# Antibody Fv design against an Elstera cupin protein

The target is the (S)-ureidoglycine aminohydrolase cupin domain-containing protein from Elstera.

Target sequence (residues cited without a prefix): MSLPFLLDYRARGEESAPANPLRGSPITRVANQYVGANGHFFCGIWESTPGAWEVNYTEEEMCVLLAGKVRLIHRNGETREFKAGDAFIIPAGFVGVWETVETVRKLYAVAEA

Starting Fv (heavy chain H: and light chain L:, each numbered sequentially): VH: EVQLVESGGGLVQPGGSLRLSCAASGYTLEYSAVNWVRQAPGKGLEWVGDIFFSIGVTNYNQNFKDRFTISRDKSKNTAYLQMNSLRAEDTAVYYCARLQIYDDRKKIDSYWGQGTLVTVSS VL: DIQMTQSPSSLSASVGDRVTITCRASESVSDNYGNRLNWFQQKPGKAPKLLIYSGSNLQSGVPSRFSGSGSGTDFTLTISSLQPEDFATYYCHQINDDSWAFGQGTKVEIK

Predicted structure:
Amino acid sequence: MSLPFLLDYRARGEESAPANPLRGSPITRVANQYVGANGHFFCGIWESTPGAWEVNYTEEEMCVLLAGKVRLIHRNGETREFKAGDAFIIPAGFVGVWETVETVRKLYAVAEA
Amino acid sequence: EVQLVESGGGLVQPGGSLRLSCAASGYTLEYSAVNWVRQAPGKGLEWVGDIFFSIGVTNYNQNFKDRFTISRDKSKNTAYLQMNSLRAEDTAVYYCARLQIYDDRKKIDSYWGQGTLVTVSS
Amino acid sequence: DIQMTQSPSSLSASVGDRVTITCRASESVSDNYGNRLNWFQQKPGKAPKLLIYSGSNLQSGVPSRFSGSGSGTDFTLTISSLQPEDFATYYCHQINDDSWAFGQGTKVEIK
């Protein structure tokens, strides 16, 4: 289908959790709503309750926080905080920690190589 | 109180091996990169390498990659520097250090150990 | 890797003098969030002490006579009125994604 279509911001995805959290017992949900024709582009709504876990990005991700607060801690010690209303990029090669500080809802777009 | 303490330094013969330890107290290293920095007598500071403690990913100054290995033990809250095939020029005080940088570089915590001396000599 | 070049390698000055130390990076260490450049002081037999972070921010507990300036590739540490306790070696320091780099150091001697 080549026509534009509306994403559903109210969608709730399947519940999951990071396998070995560094902090807390975070619960995540992902409602992936679009996959590009070549299978390398993904968009949807993601949620997380408070907690922290390791991440290692090989993809590019654009994030728009709809609610909550997140802290991203780079392996070199540099830390960024983002809150509701912020839009940010997690570039390929980011190695560090995702910390959900306050329950997050996030609109995301992911591009894989 | 946050502290880093190095140990394991001493006298070793050329070609020998030595393992240094960097133990943290007052806080866990799970969220931090631990850096090894050395300083030969009368010389400047030289970065040896680091380890991102939570997942064990390491990076090295290319001058040391073949002979030095950085590792950690999460249960002991300790990072290690394994030094092999030691040479006289490896004689130095070895420090471990950590920087935590917050608020888009508007706040920083800096932690250094006291250093441990490694002497490589016949 | 980013190379850090400090100048001068040593200097002698009197108490009360203004002292300037420069650091040049082989490529820009600036981005949208500021500078990835710090200054450390090291006294004999002691671990380095952070003085200035992010190019120009004074670390808590460091006297206001110390200041940092610059952007991109060129940075300066200034001691506005040198005191006897400022006898030390000063290093610029850079953090990138996967490494640290230090300048060669500048030894400051008090006459």

All structures here are computed, so every effect on binding is a prediction rather than a measurement.

## CDR-L1, CDR-H1 and neighbouring loops

The first mutant combines H:R105H with L:Y33Q and scores about level with the starting design, which remains the reference. L:Tyr33 rests against target Arg80, whereas glutamine only grazes it. H:Arg105 has no stable partner, and histidine just reaches Glu81. New contacts elsewhere may offset the lost packing: H:Tyr102 meets Thr79, and H:Asp103 forms a salt bridge with Arg80.

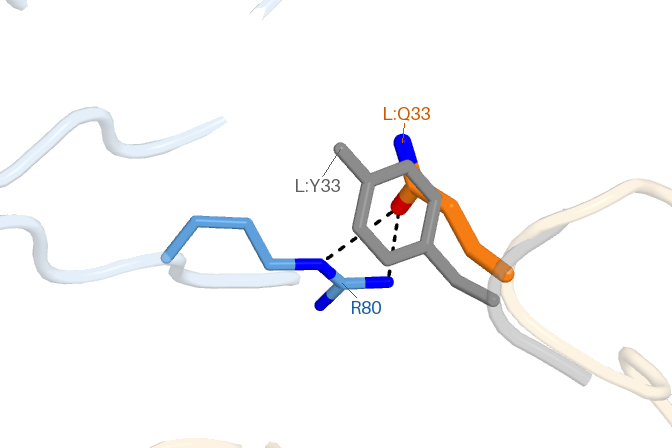
L:Y33Q beside Arg80, with the old binder laid onto the new pose, the old side chain in gray, the new in orange and the target in blue. Only one of the repeated predictions is pictured each time, with dashes for its possible hydrogen bonds; the text goes by what most predictions agree on, which may be fewer bonds.

Pairing H:Y31L with H:A33Y is predicted to be severely damaging. H:Tyr31 lies on a largely hydrophobic patch formed by Leu22, Arg23, Ile73 and Val97, while H:Ala33 sits at the edge of Arg75 and Asn76. The mutant cannot be placed reliably on the target. Losing the ring at H:31, crowding the interface at H:33, or both could be responsible.

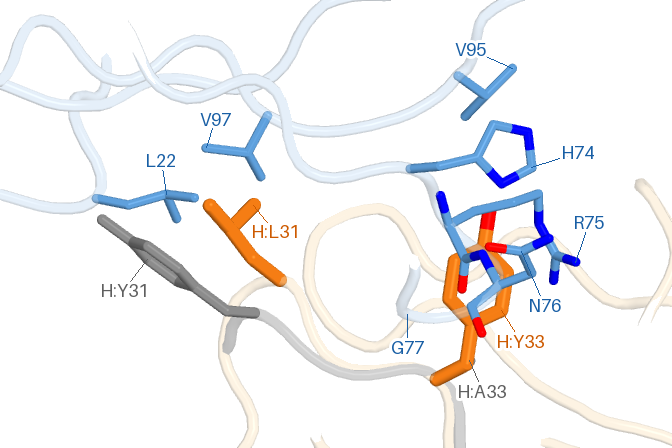
H:Y31L and H:A33Y laid onto the earlier pose, near Leu22, Arg75, Asn76 and Val97.

With L:R36H alone, the Fv is predicted to bind worse. L:Arg36 makes a salt bridge with Glu78, and the mutant has no dependable pose. Histidine is shorter and mostly uncharged at neutral pH, so it probably cannot maintain that pairing.

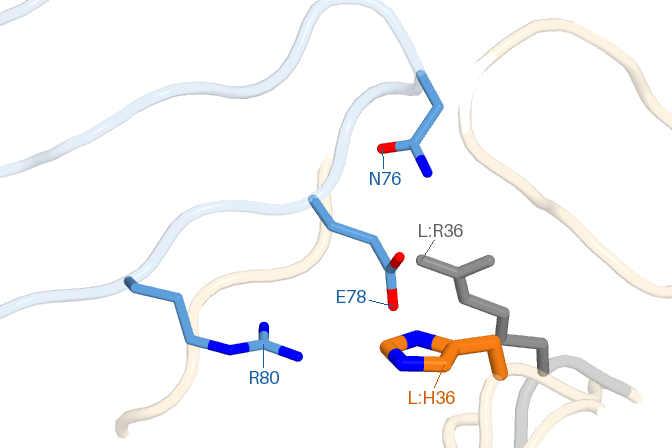
L:R36H with Asn76, Glu78 and Arg80.

The mutant carrying H:Y31F and L:D97E comes out ahead in the prediction and becomes the reference. H:Phe31 keeps the tyrosine's partners and adds Ala52, suggesting that a ring without a hydroxyl suits this patch. L:Glu97 lies against His74 as the aspartate does, and adds a backbone hydrogen bond to Arg75. Elsewhere, H:Ile55 reaches Gly96 and H:Gln100 loses its hydrogen bond to Thr79. Either replacement could account for the gain.

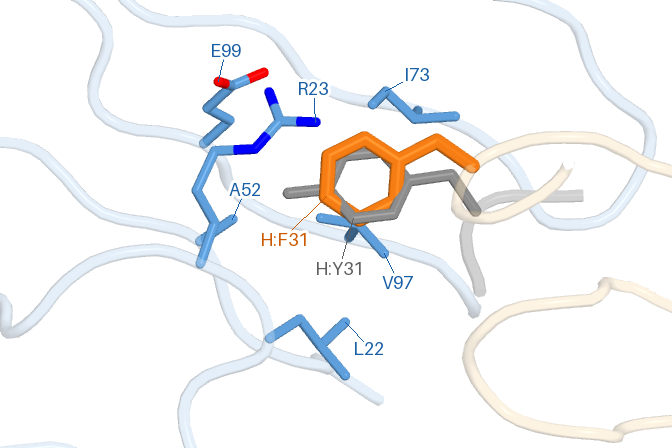
H:Y31F among Leu22, Arg23, Ala52, Ile73 and Val97.

## CDR-H2 and the CDR-H3 contact around Thr79

For H:S54M, the predicted effect is negative. Serine and methionine both touch Leu22, so the larger side chain finds no new partner, and the backbone hydrogen bond from L:Glu97 to Arg75 disappears. The local contacts do not explain the decline.

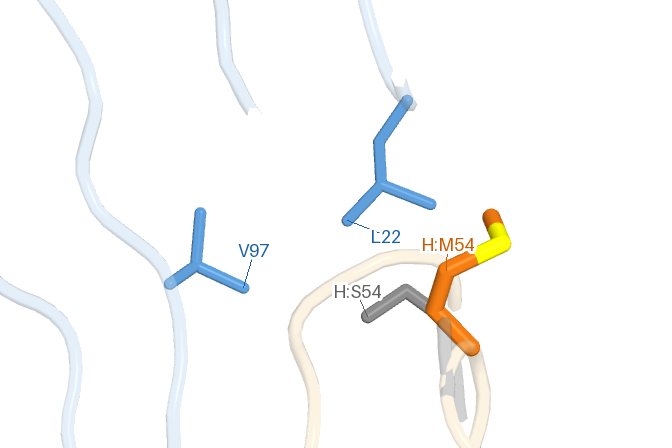
H:S54M near Leu22 and Val97.

Together, H:I101L and H:D103Y score below the reference. Both positions retain their main-chain hydrogen bonds with Thr79. Leucine adds another with Gly77, both new side chains lean on Glu78, and the tyrosine also hydrogen-bonds to it. However, H:Phe52 leaves Ile73, H:Ile55 leaves Gly96, and L:Glu97 loses its bond to Arg75. These losses in other loops may outweigh the local gains.

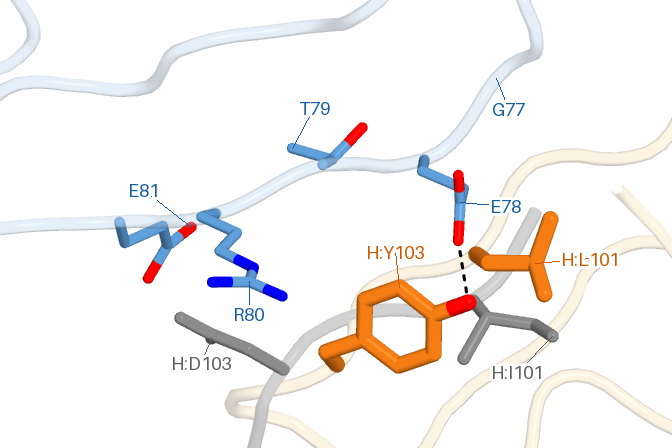
H:I101L and H:D103Y along the target segment from Gly77 to Glu81.

The replacements H:N59K and H:D103S are predicted to be tolerated, with no clear gain, so the reference stands. Lysine settles against Arg75, which asparagine only brushes. Serine trades the main-chain bond with Thr79 for a hydrogen bond to Arg80. H:Gln100 bonds to Thr79 again and H:Asp104 to the Glu81 backbone, while H:Val57 loses its backbone bond to Arg75. The exchanges appear to cancel.

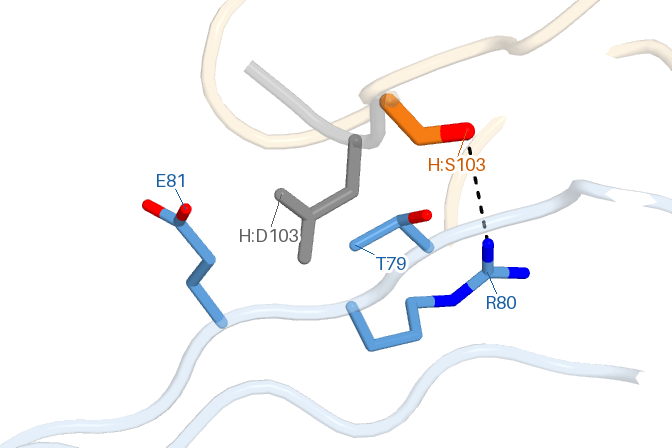
H:D103S with Thr79, Arg80 and Glu81.

Combining H:I101A and L:Y33L gives a mutant that comes out far behind in the prediction. Alanine preserves the main-chain bond with Thr79, and leucine still meets Arg80, but the Fv shifts on the target. H:Phe31 loses Ala52, and Arg75 loses both its salt bridge with H:Asp50 and its bond to the H:Val57 backbone. Side-chain bulk at one or both replaced positions may help hold the pose.

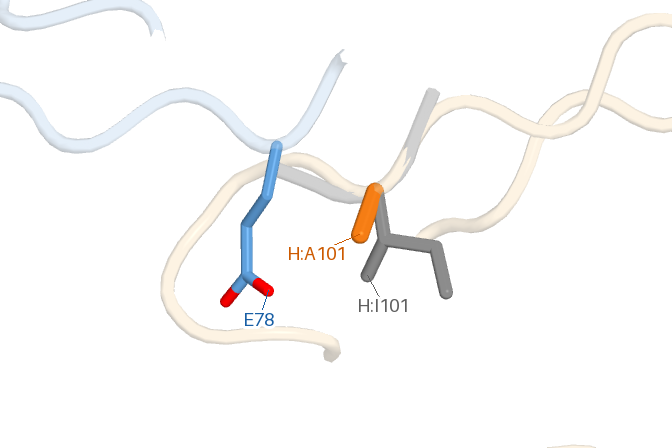
H:I101A beside Glu78.

A mutant with H:S32D and H:I101Y is predicted to bind better and takes over as the reference. Neither serine nor aspartate at H:32 makes a lasting target contact. At H:101, the isoleucine's main-chain bond with Thr79 gives way to tyrosine packing over Gly77 and Glu78. Glycine leaves the backbone exposed, which may suit a flat ring, although the two replacements are not tested separately.

The gain comes despite apparent costs. H:Asp50 and H:Val57 lose their bonds to Arg75, L:Ile95 leaves Asn76, and H:Asp103 approaches the similarly charged Glu81.

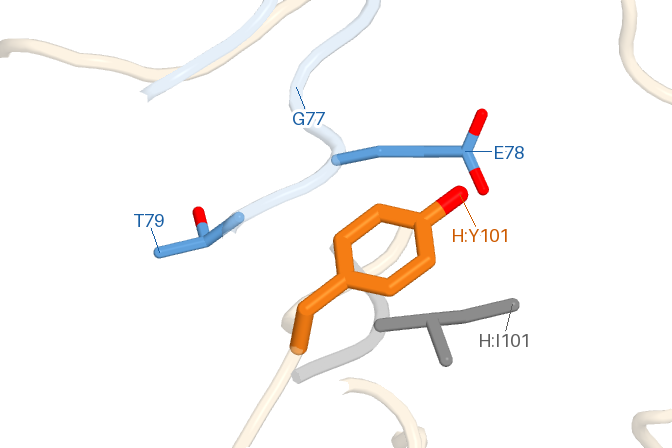
H:I101Y with Gly77, Glu78 and Thr79.

## CDR-H1 and CDR-H2 around Leu22 and Arg75

On its own, H:I55S scores far below the reference. Isoleucine packs against Leu22 and Glu54, whereas serine offers only a backbone hydrogen bond to Glu54. H:Phe52 also loses Ile73, and H:Ala33 loses Asn76. Neighbouring H:Ser54 picks up Leu22 and Glu54, and the H:Asp50 salt bridge to Arg75 returns, but these apparently cannot substitute for hydrophobic bulk at H:55.

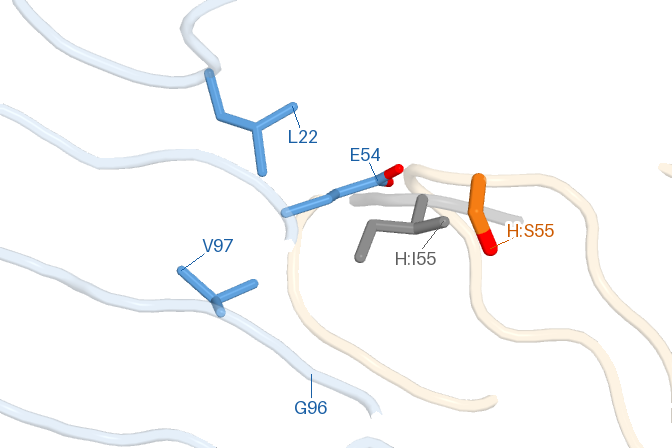
H:I55S among Leu22, Glu54, Gly96 and Val97.

The predicted effect of H:F52D with L:D98F is strongly negative. H:Phe52 lies across Ile73, Arg75 and Val97, while L:Asp98 has only a glancing contact with Arg75. No trustworthy pose emerges for the mutant. Placing a carboxylate against Ile73 and Val97 would plausibly be costly, even with an arginine nearby, though the new light-chain ring may also interfere.

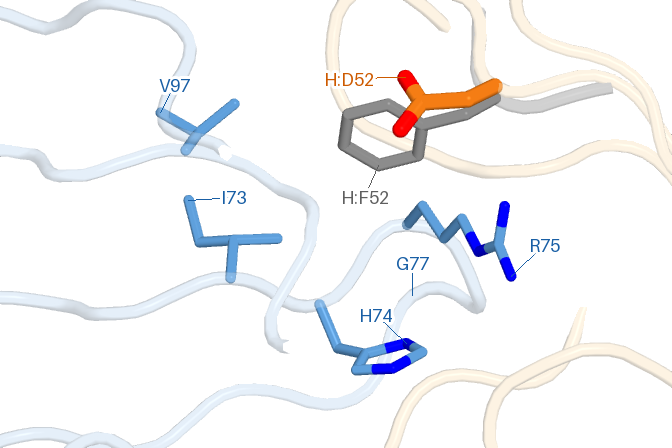
H:F52D laid onto the earlier pose, near Ile73, Arg75 and Val97.

H:F31Y and H:Y101I restore two starting residues, and this mutant comes out behind in the prediction. H:Tyr31 holds Ile73 and Val97 but gives up Leu22, Arg23 and Ala52. H:Ile101 keeps Glu78 but not Gly77. The L:Asp31 salt bridge with Arg80 and the L:Glu97 hydrogen bond to His74 also go, although Arg75 regains heavy-chain partners. Because H:Asp32 is still present, the result supports H:Phe31, H:Tyr101 or both.

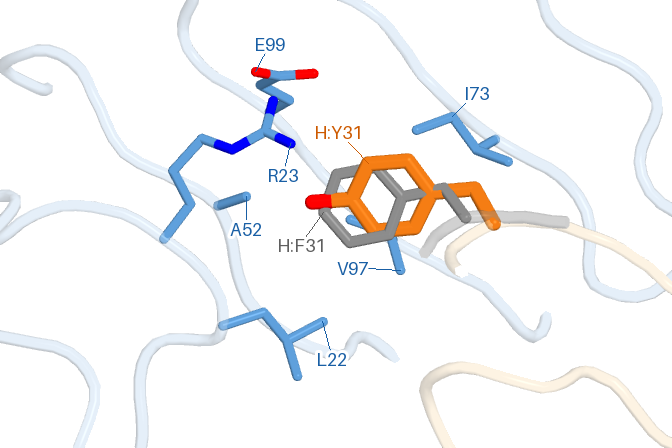
H:F31Y with Leu22, Arg23, Ala52, Ile73 and Val97.

Introducing H:F31M alongside H:D104Y is predicted to be damaging. Methionine reaches Leu22, Ile73 and Val97 but misses Arg23 and Ala52, and neither residue at H:104 engages the target steadily. H:Glu30 loses its salt bridge with Arg23 and L:Glu97 its bond to His74, despite new contacts elsewhere with Leu22, Glu78 and Glu81. A flexible chain may cover the patch less well than a phenyl ring, but an effect from H:104 cannot be excluded.

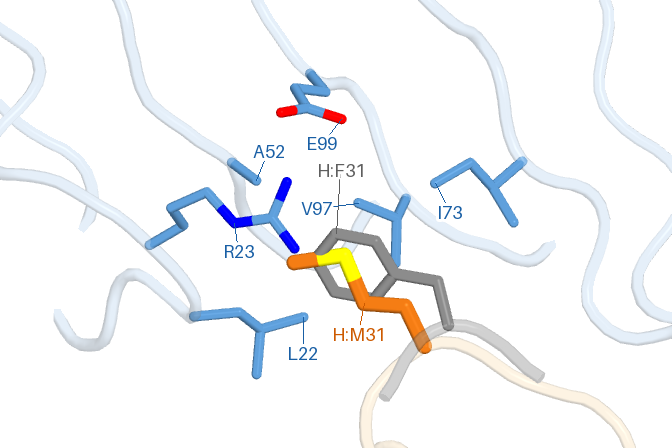
H:F31M among Leu22, Arg23, Ala52, Ile73 and Val97.

With H:E30L and H:I55Q, the Fv is predicted to bind worse than the reference. Leucine gives up the salt bridge with Arg23 and only skims Leu22. Glutamine stays against Glu54 and hydrogen-bonds to the Gly96 backbone but, like serine at this position, loses Leu22. Extra packing by H:Phe52, H:Ser54 and H:Tyr101 does not make up the difference. The lost charge pair and the lost hydrophobic contact are both plausible causes.

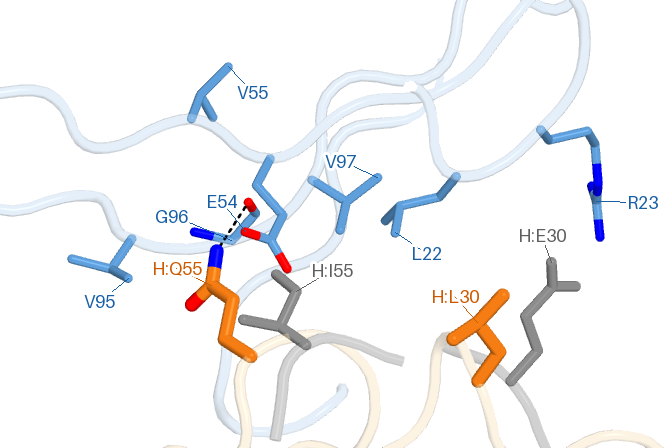
H:I55Q and H:E30L near Leu22, Arg23, Glu54 and Gly96.

The single replacement H:V57L is predicted to be advantageous and is carried forward. Valine scarcely reaches Arg75, while the longer leucine packs against it. The H:Thr58 backbone now hydrogen-bonds to Arg75, H:Tyr101 extends onto Thr79, and L:Tyr33 bonds to the Glu81 backbone. Arginine has a nonpolar stem, and leucine may brace it while leaving the charged tip available for hydrogen bonds.

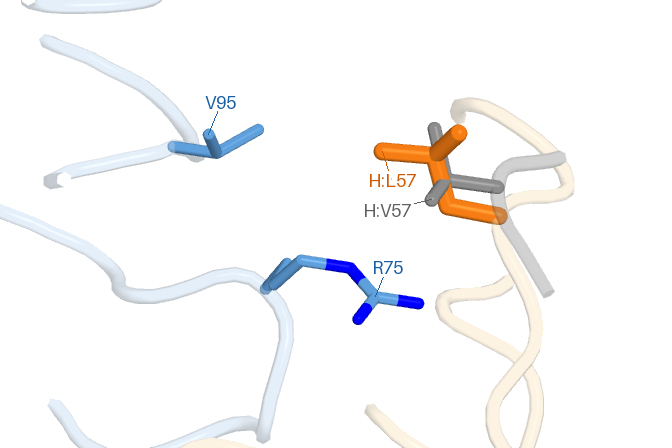
H:V57L beside Arg75 and Val95.

## The whole interface

The best design carries H:Y31F, H:S32D, H:V57L, H:I101Y and L:D97E. It is predicted to bind far better than the starting Fv, and its interface is modelled with confidence.

Final Fv: VH: EVQLVESGGGLVQPGGSLRLSCAASGYTLEFDAVNWVRQAPGKGLEWVGDIFFSIGLTNYNQNFKDRFTISRDKSKNTAYLQMNSLRAEDTAVYYCARLQYYDDRKKIDSYWGQGTLVTVSS VL: DIQMTQSPSSLSASVGDRVTITCRASESVSDNYGNRLNWFQQKPGKAPKLLIYSGSNLQSGVPSRFSGSGSGTDFTLTISSLQPEDFATYYCHQINEDSWAFGQGTKVEIK

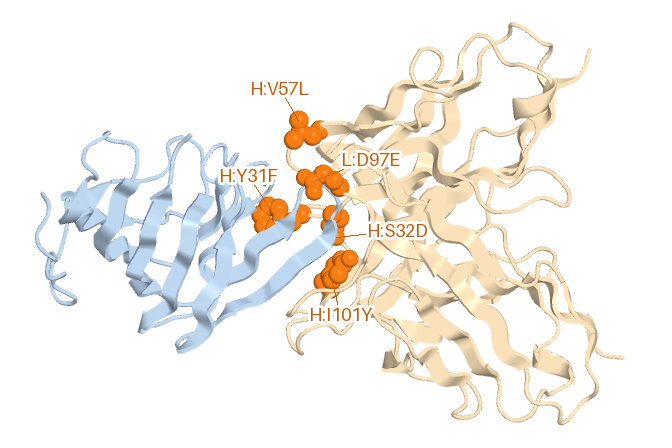
The final complex, with the target in pale blue, the binder in pale orange and the side chains that differ from the start as orange spheres.

The predictions favor hydrophobic cover for the surface around Leu22, Ile73 and Val97, supplied by phenylalanine at H:31 and H:52 and isoleucine at H:55. They also favor leucine at H:57 against Arg75 and tyrosine at H:101 over Gly77 to Thr79. Complementary charges accompany this packing: L:Arg36 pairs with Glu78, H:Glu30 with Arg23, and L:Asp31 with Arg80. Single replacements support H:Ile55, H:Leu57 and L:Arg36 directly, while the other preferences rest on paired replacements or modelled contacts.

The predictions argue against polar side chains at H:55, histidine at L:36 and methionine at H:54. Less directly, they disfavor removing the rings at H:31 and H:52, adding a large side chain at H:33, or shrinking H:101. Here, extra hydrogen bonds or a restored salt bridge generally do not repay the loss of hydrophobic packing by the heavy chain.